# A nanobody against the surface loops of YjgF

An isoleucine, followed by glycine and proline, offers a branched hydrocarbon side chain on a loop of YjgF, a putative translation initiation inhibitor. Neighbouring loops add a methionine and a lysine to the site that this nanobody faces.

Target sequence: MSNRAAIHTDKAPAAIGPYSQAIKAGNTIYLSGQIPLDPATMTLVDGGIEAQARRVFENMAAVCKAAGGSLGDMVKLNLYLTDLANFEAVNEAMKEFFDAPYPARAAIGISQLPKGSLLEAEGIMVLGD

Starting nanobody: QVQLQESGGGLVQAGGSLRLSCAASGNPFAIDALGWYRQAPGKEREFVAAIARVGTIKYADSVKGRFTISRDNAKNTVYLQMNSLKPEDTAVYYCASIWADYWGQGTQVTVSS

The predicted pose of the binder on its target:
Amino acid sequence: MSNRAAIHTDKAPAAIGPYSQAIKAGNTIYLSGQIPLDPATMTLVDGGIEAQARRVFENMAAVCKAAGGSLGDMVKLNLYLTDLANFEAVNEAMKEFFDAPYPARAAIGISQLPKGSLLEAEGIMVLGD
Amino acid sequence: QVQLQESGGGLVQAGGSLRLSCAASGNPFAIDALGWYRQAPGKEREFVAAIARVGTIKYADSVKGRFTISRDNAKNTVYLQMNSLKPEDTAVYYCASIWADYWGQGTQVTVSS
């Protein structure tokens, strides 16, 4: 018997490919990476890292809501930046979207992201009993 | 290098049909998920439809039931069958990579009333 459920919402960019926006397994939800794509237009948001980080977390928040929770239920967050000089701007965005205790986190620099994004984020959310 | 070449645009009366084609070549990441965007004069580009190599499909709400996207993976060609066309479908239609920043040159679709 499968205990897996695919999570879907039109409030986050569509999963176009062999993946889901998130998979719920019991009370644990594994979120796919989010880039700063506007879910209605399927194009990157205008603006620099500040606007892109905000959009990424808005997209993640929409997926968390579809899974039955919120960003407050995130326990792990992986951040992928094309330029680690943007780290402080991402920290400022996180303070807007998360409250303490913050999720466990990794932040790494990588060579490129889809659509030329400056940031991608993925993570794990756990719902309470 | 990535190339996206549209064809099949033209003039059609309302209620008619057109079929657009997009022949794609280039790196596998860029051509794995392909789709159509359109831009009417004075408006921002808007998403129309997309299809992944594995067959996953997404449509914009404004075209659901009227447009059908498909692809021939052997030819790396994506098709947009546009039925029941309306004057508001008038636009330049662009083939685009969904996950990379590559766009075709566009093909004009004009729907007269």

Every structure here is computed, and each gain, loss or tie is a prediction rather than a measurement. Numbering is sequential along each chain, without an antibody scheme.

The nanobody's CDR2 lies along target residues A14 to P18, including the isoleucine, I16. Its framework meets target M42, and CDR3 reaches target K115. Edits always concern the nanobody, and each mutant is compared with the parent sequence, the best design up to that point.

## The loops around the isoleucine

A52D+T56K+W99Y is a much poorer predicted binder. In the parent sequence, A52 and W99 touch target I16, while T56 hydrogen-bonds to the backbone of target G17. The mutant has no reliable pose, so burying a charge beside I16 is only one possible explanation.

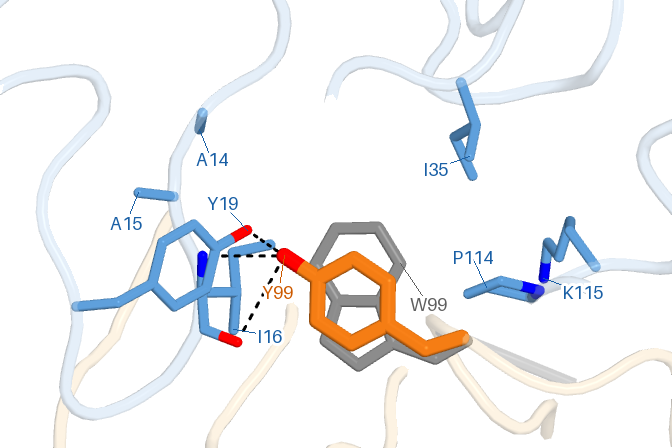
W99Y near target I16, Y19 and K115, with the old side chain gray, the new one orange and target residues blue. Each close-up shows one of several predicted models, with close polar atoms joined by dashes; some don't hold up in repeat predictions, and the text doesn't count them.

A33V+A100I is predicted to weaken binding. In CDR1, valine rests against target I16, which alanine only grazed, but I100 loses alanine's faint contact with target K115. Although nanobody Y37 gains a hydrogen bond to K115, S97 loses one and F29 leaves target P114. The added bulk may shift the fit.

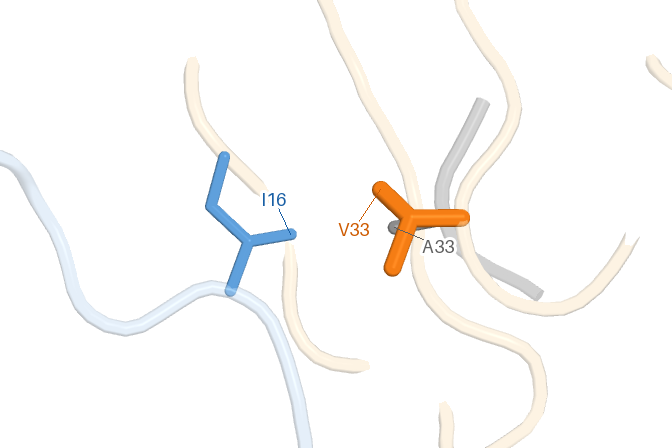
A33V beside target I16.

With F29L+A52I+T56A, predicted binding is far weaker. The edits replace the ring against target P114, enlarge the side chain against I16 and remove the hydroxyl that bonds to G17. No dependable pose emerges to tell these effects apart.

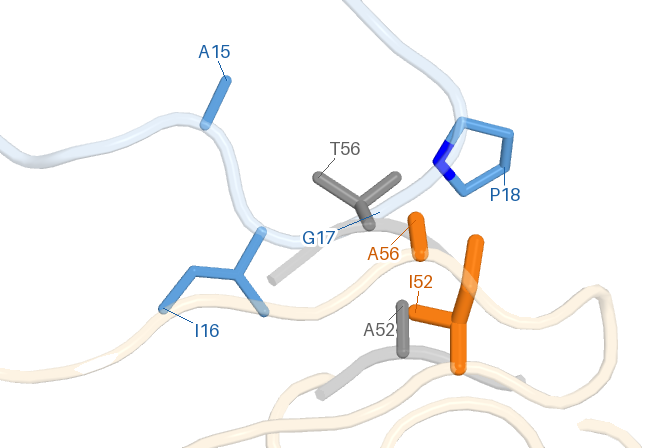
A52I and T56A along target A15 to P18.

P28S+V54E+K58H is predicted to strengthen binding and becomes the parent sequence. Position 28 makes no lasting target contact either way. E54 lies against target G17 and P18 as valine did, and H58 meets A14 and I16 as lysine did. These unchanged partners leave the gain unexplained.

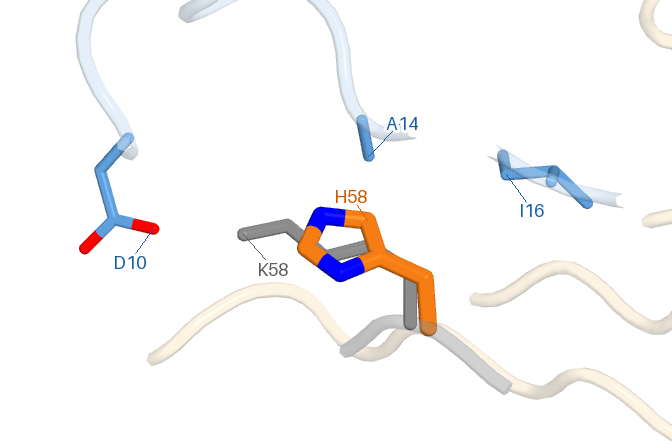
K58H near target D10, A14 and I16.

F29Y+E54D leaves predicted binding about level, so the parent sequence stays. Tyrosine only brushes target P114, where phenylalanine sat firmly. The shorter acid at 54 still meets G17 and P18, and nanobody T56 gains contact with I16.

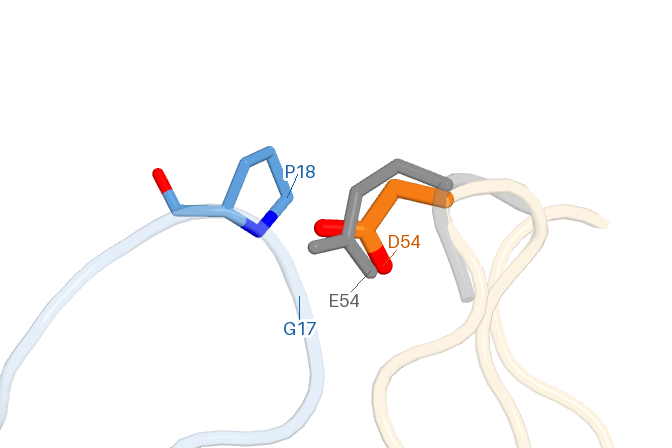
E54D beside target G17 and P18.

## CDR3 and the lysine

With E54D+I98F, the modelled interaction gets stronger, and both edits are carried forward. D54 keeps the same partners. F98 retains isoleucine's backbone hydrogen bond to target K115 and adds contact with I16, L37, M42 and K115, plausibly because its broad ring spans their nonpolar surfaces. Nanobody W99 trades I16 for P114, and S97 loses its bond to K115.

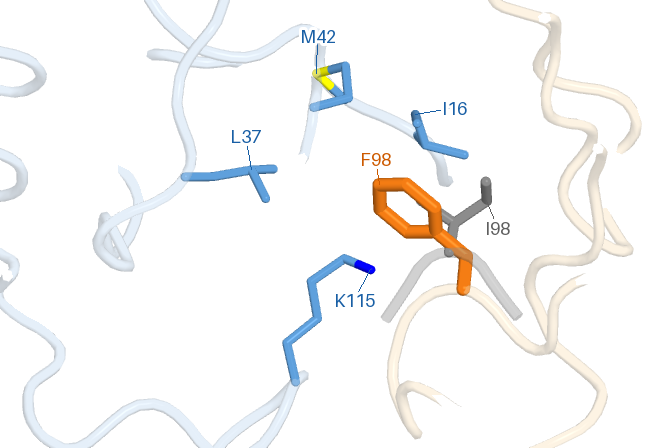
I98F among target I16, L37, M42 and K115.

W99Y alone gives a poorer predicted binder. Tyrosine keeps the contact with target P114 and the backbone bond to K115, and adds hydrogen bonds to Y19 and the I16 backbone. However, it loses tryptophan's contact with I35. The larger nonpolar ring may be worth more here than extra polar bonds.

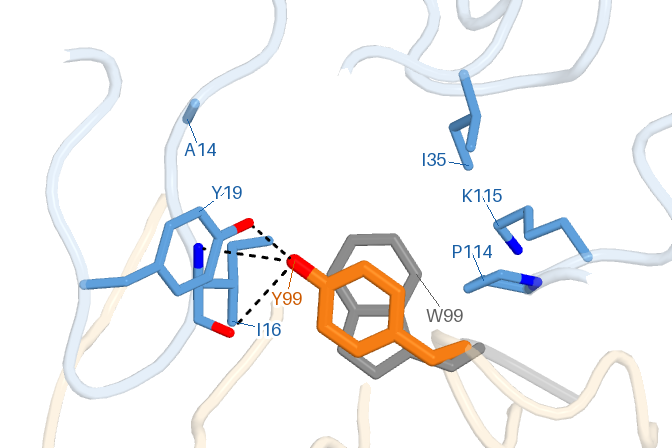
W99Y among target I16, Y19, I35, P114 and K115.

A33Y+F98Y+D101E sharply weakens predicted binding and yields no trustworthy pose. It puts a large ring where A33 grazed target I16, adds a hydroxyl to the ring against L37 and M42, and lengthens the acid that forms a salt bridge with K115. Crowding is plausible, but no single edit can be blamed.

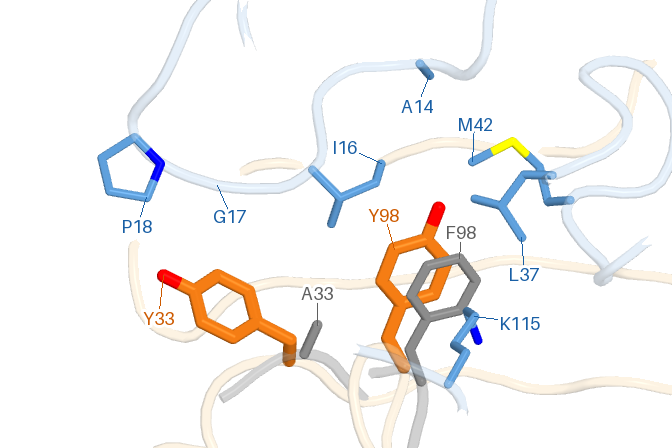
F98Y and A33Y near target I16, L37, M42 and K115.

For A52T+W99Y, the modelled interaction gets much weaker. T52 still touches target I16. Y99 bonds to the I16 and K115 backbones but loses I35 and P114, while nanobody D54 leaves G17 and P18, and F29 leaves P114. The loss exceeds that of W99Y alone, suggesting that branching at 52 pushes CDR2 away.

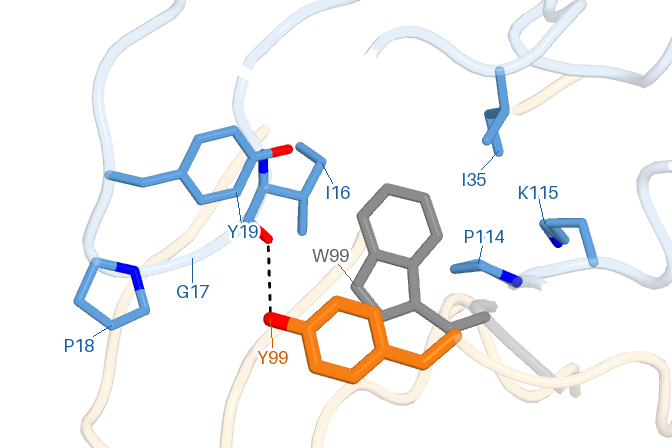
W99Y near target I16, I35, P114 and K115.

## CDR2 and the nonpolar centre

T56Y is predicted to weaken binding. Tyrosine lies against target G17 and P18 but gives up threonine's contact with I16 and its hydrogen bond to the G17 backbone. Nanobody D54 also loses G17. A hydroxyl close to the main chain seems better placed for this loop than one at the tip of a ring.

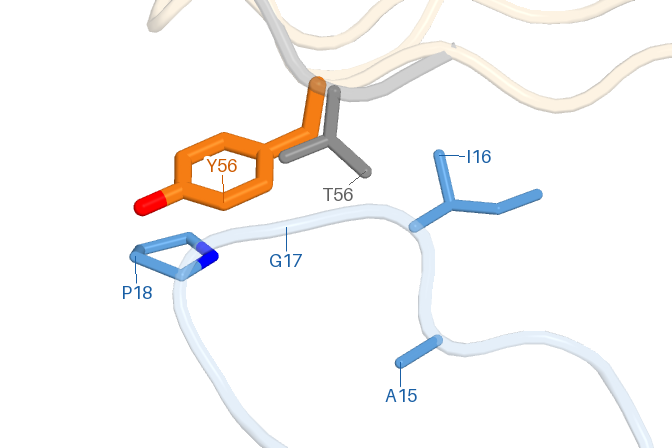
T56Y along target A15 to P18.

A50L is a better predicted binder and becomes the parent sequence. Both side chains touch target I16, but leucine probably covers more of it. Nanobody T56 and F98 no longer touch I16, while framework F47 gains contact with target T41.

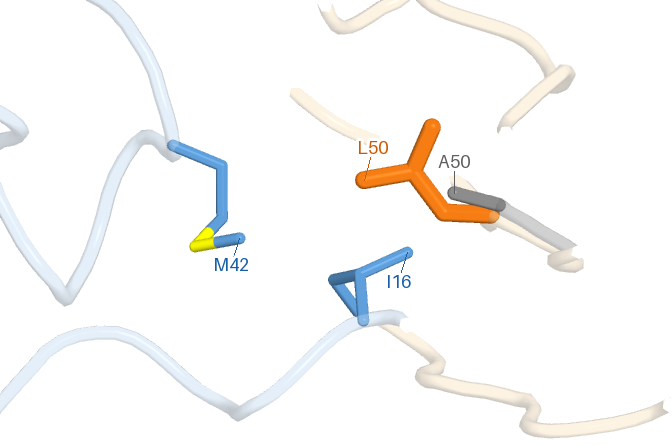
A50L near target I16 and M42.

With F98I, predicted binding is far weaker. The backbone bond to target K115 survives, but the ring's contacts with L37, M42 and K115 disappear, as does nanobody T56's bond to G17. This lone reversal supports phenylalanine as the main source of the earlier E54D+I98F gain.

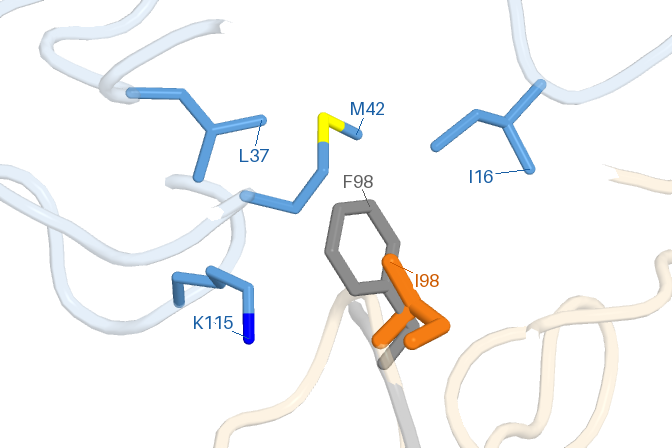
F98I among target I16, L37, M42 and K115.

A52M+F98Y+D101E is a much poorer predicted binder, with no pose reliable enough to interpret. Methionine may crowd target I16 where alanine fitted. The other edits alter the ring against L37 and M42 and the salt bridge to K115, and since they also occur in A33Y+F98Y+D101E, they remain suspects too.

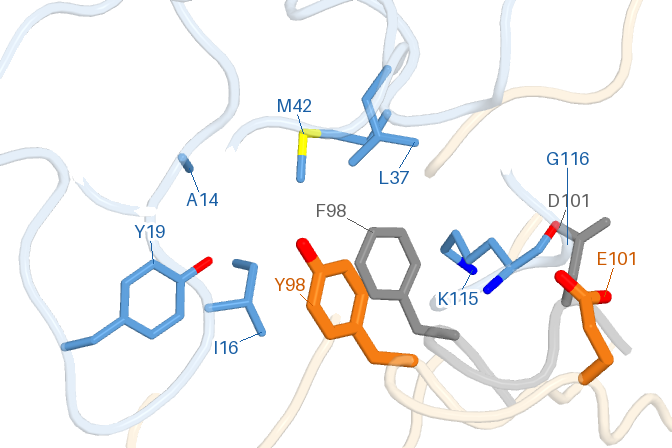
F98Y and D101E near target L37, M42 and K115.

Under L50T, the modelled interaction gets weaker. Threonine still touches target I16, and nanobody W99 regains contact with it, but F47 loses T41. Like alanine, this smaller side chain probably covers the isoleucine less well than leucine, and its hydroxyl adds polarity to a nonpolar spot.

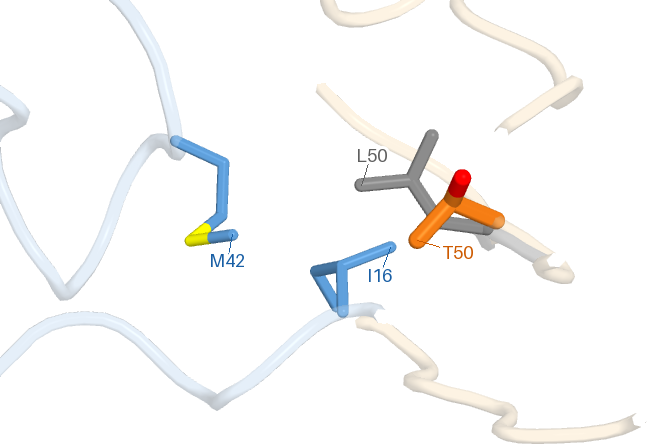
L50T near target I16 and M42.

## The edges of the interface

L50A+D101E is predicted to weaken binding. Glutamate preserves aspartate's salt bridge to target K115. Alanine still meets I16, and nanobody T56 and F98 return to that residue, while F47 loses T41. Giving up leucine could account for the decline, leaving the longer acid's effect unclear.

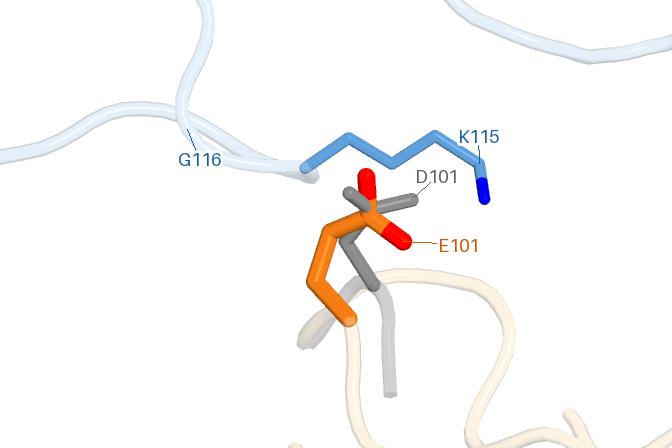
D101E beside target K115 and G116.

For T56I+H58K, predicted binding is weaker. Isoleucine touches target G17 but has no hydroxyl to bond to its backbone, and nanobody D54 loses G17 as well. Lysine keeps A14 and I16 but lacks the contact that histidine makes with M42 in the parent sequence. Either edit could contribute.

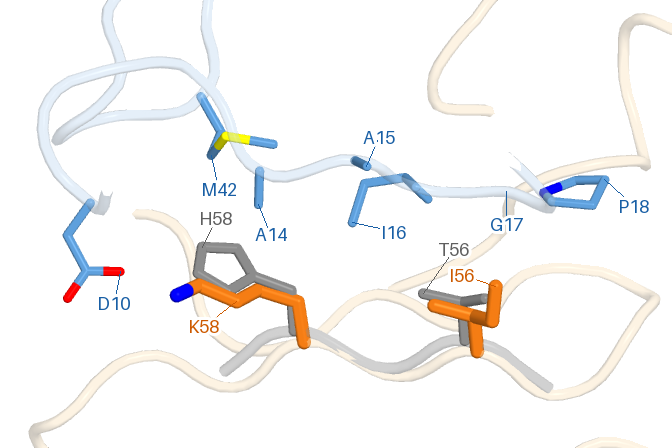
H58K and T56I near target A14, I16, G17 and M42.

## What the site asks of a binder

The best design carries P28S, A50L, V54D, K58H and I98F. It is a far better predicted binder than the starting nanobody, and its interface is modelled with confidence.

Best design: QVQLQESGGGLVQAGGSLRLSCAASGNSFAIDALGWYRQAPGKEREFVALIARDGTIHYADSVKGRFTISRDNAKNTVYLQMNSLKPEDTAVYYCASFWADYWGQGTQVTVSS

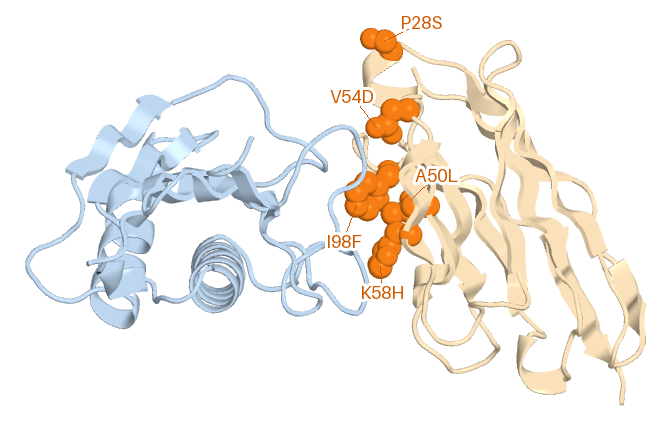
The whole complex, with the target pale blue, the nanobody pale orange and side chains that differ from the start as orange spheres.

The predictions favor well-fitted nonpolar side chains at the centre: leucine at 50 against target I16, phenylalanine at 98 across L37, M42 and K115, and tryptophan at 99 beside P114. The backbones of 98 and 99 bond to K115, and an acid at 101 pairs with its charge.

Along CDR2, they favor alanine at 52 and threonine at 56, whose hydroxyl reaches the target G17 backbone. An acid at 54 and histidine at 58 fit, though neither is tested alone. Nanobody F29, Y37 and F47 complete the rim against target P114 and T41 to T43.

The changes to avoid, by these predictions, are shrinking 50, replacing the rings at 98 or 99, and losing the short hydroxyl side chain at 56. Enlarging 33 or 52 also looks risky, although that evidence comes only from combined edits.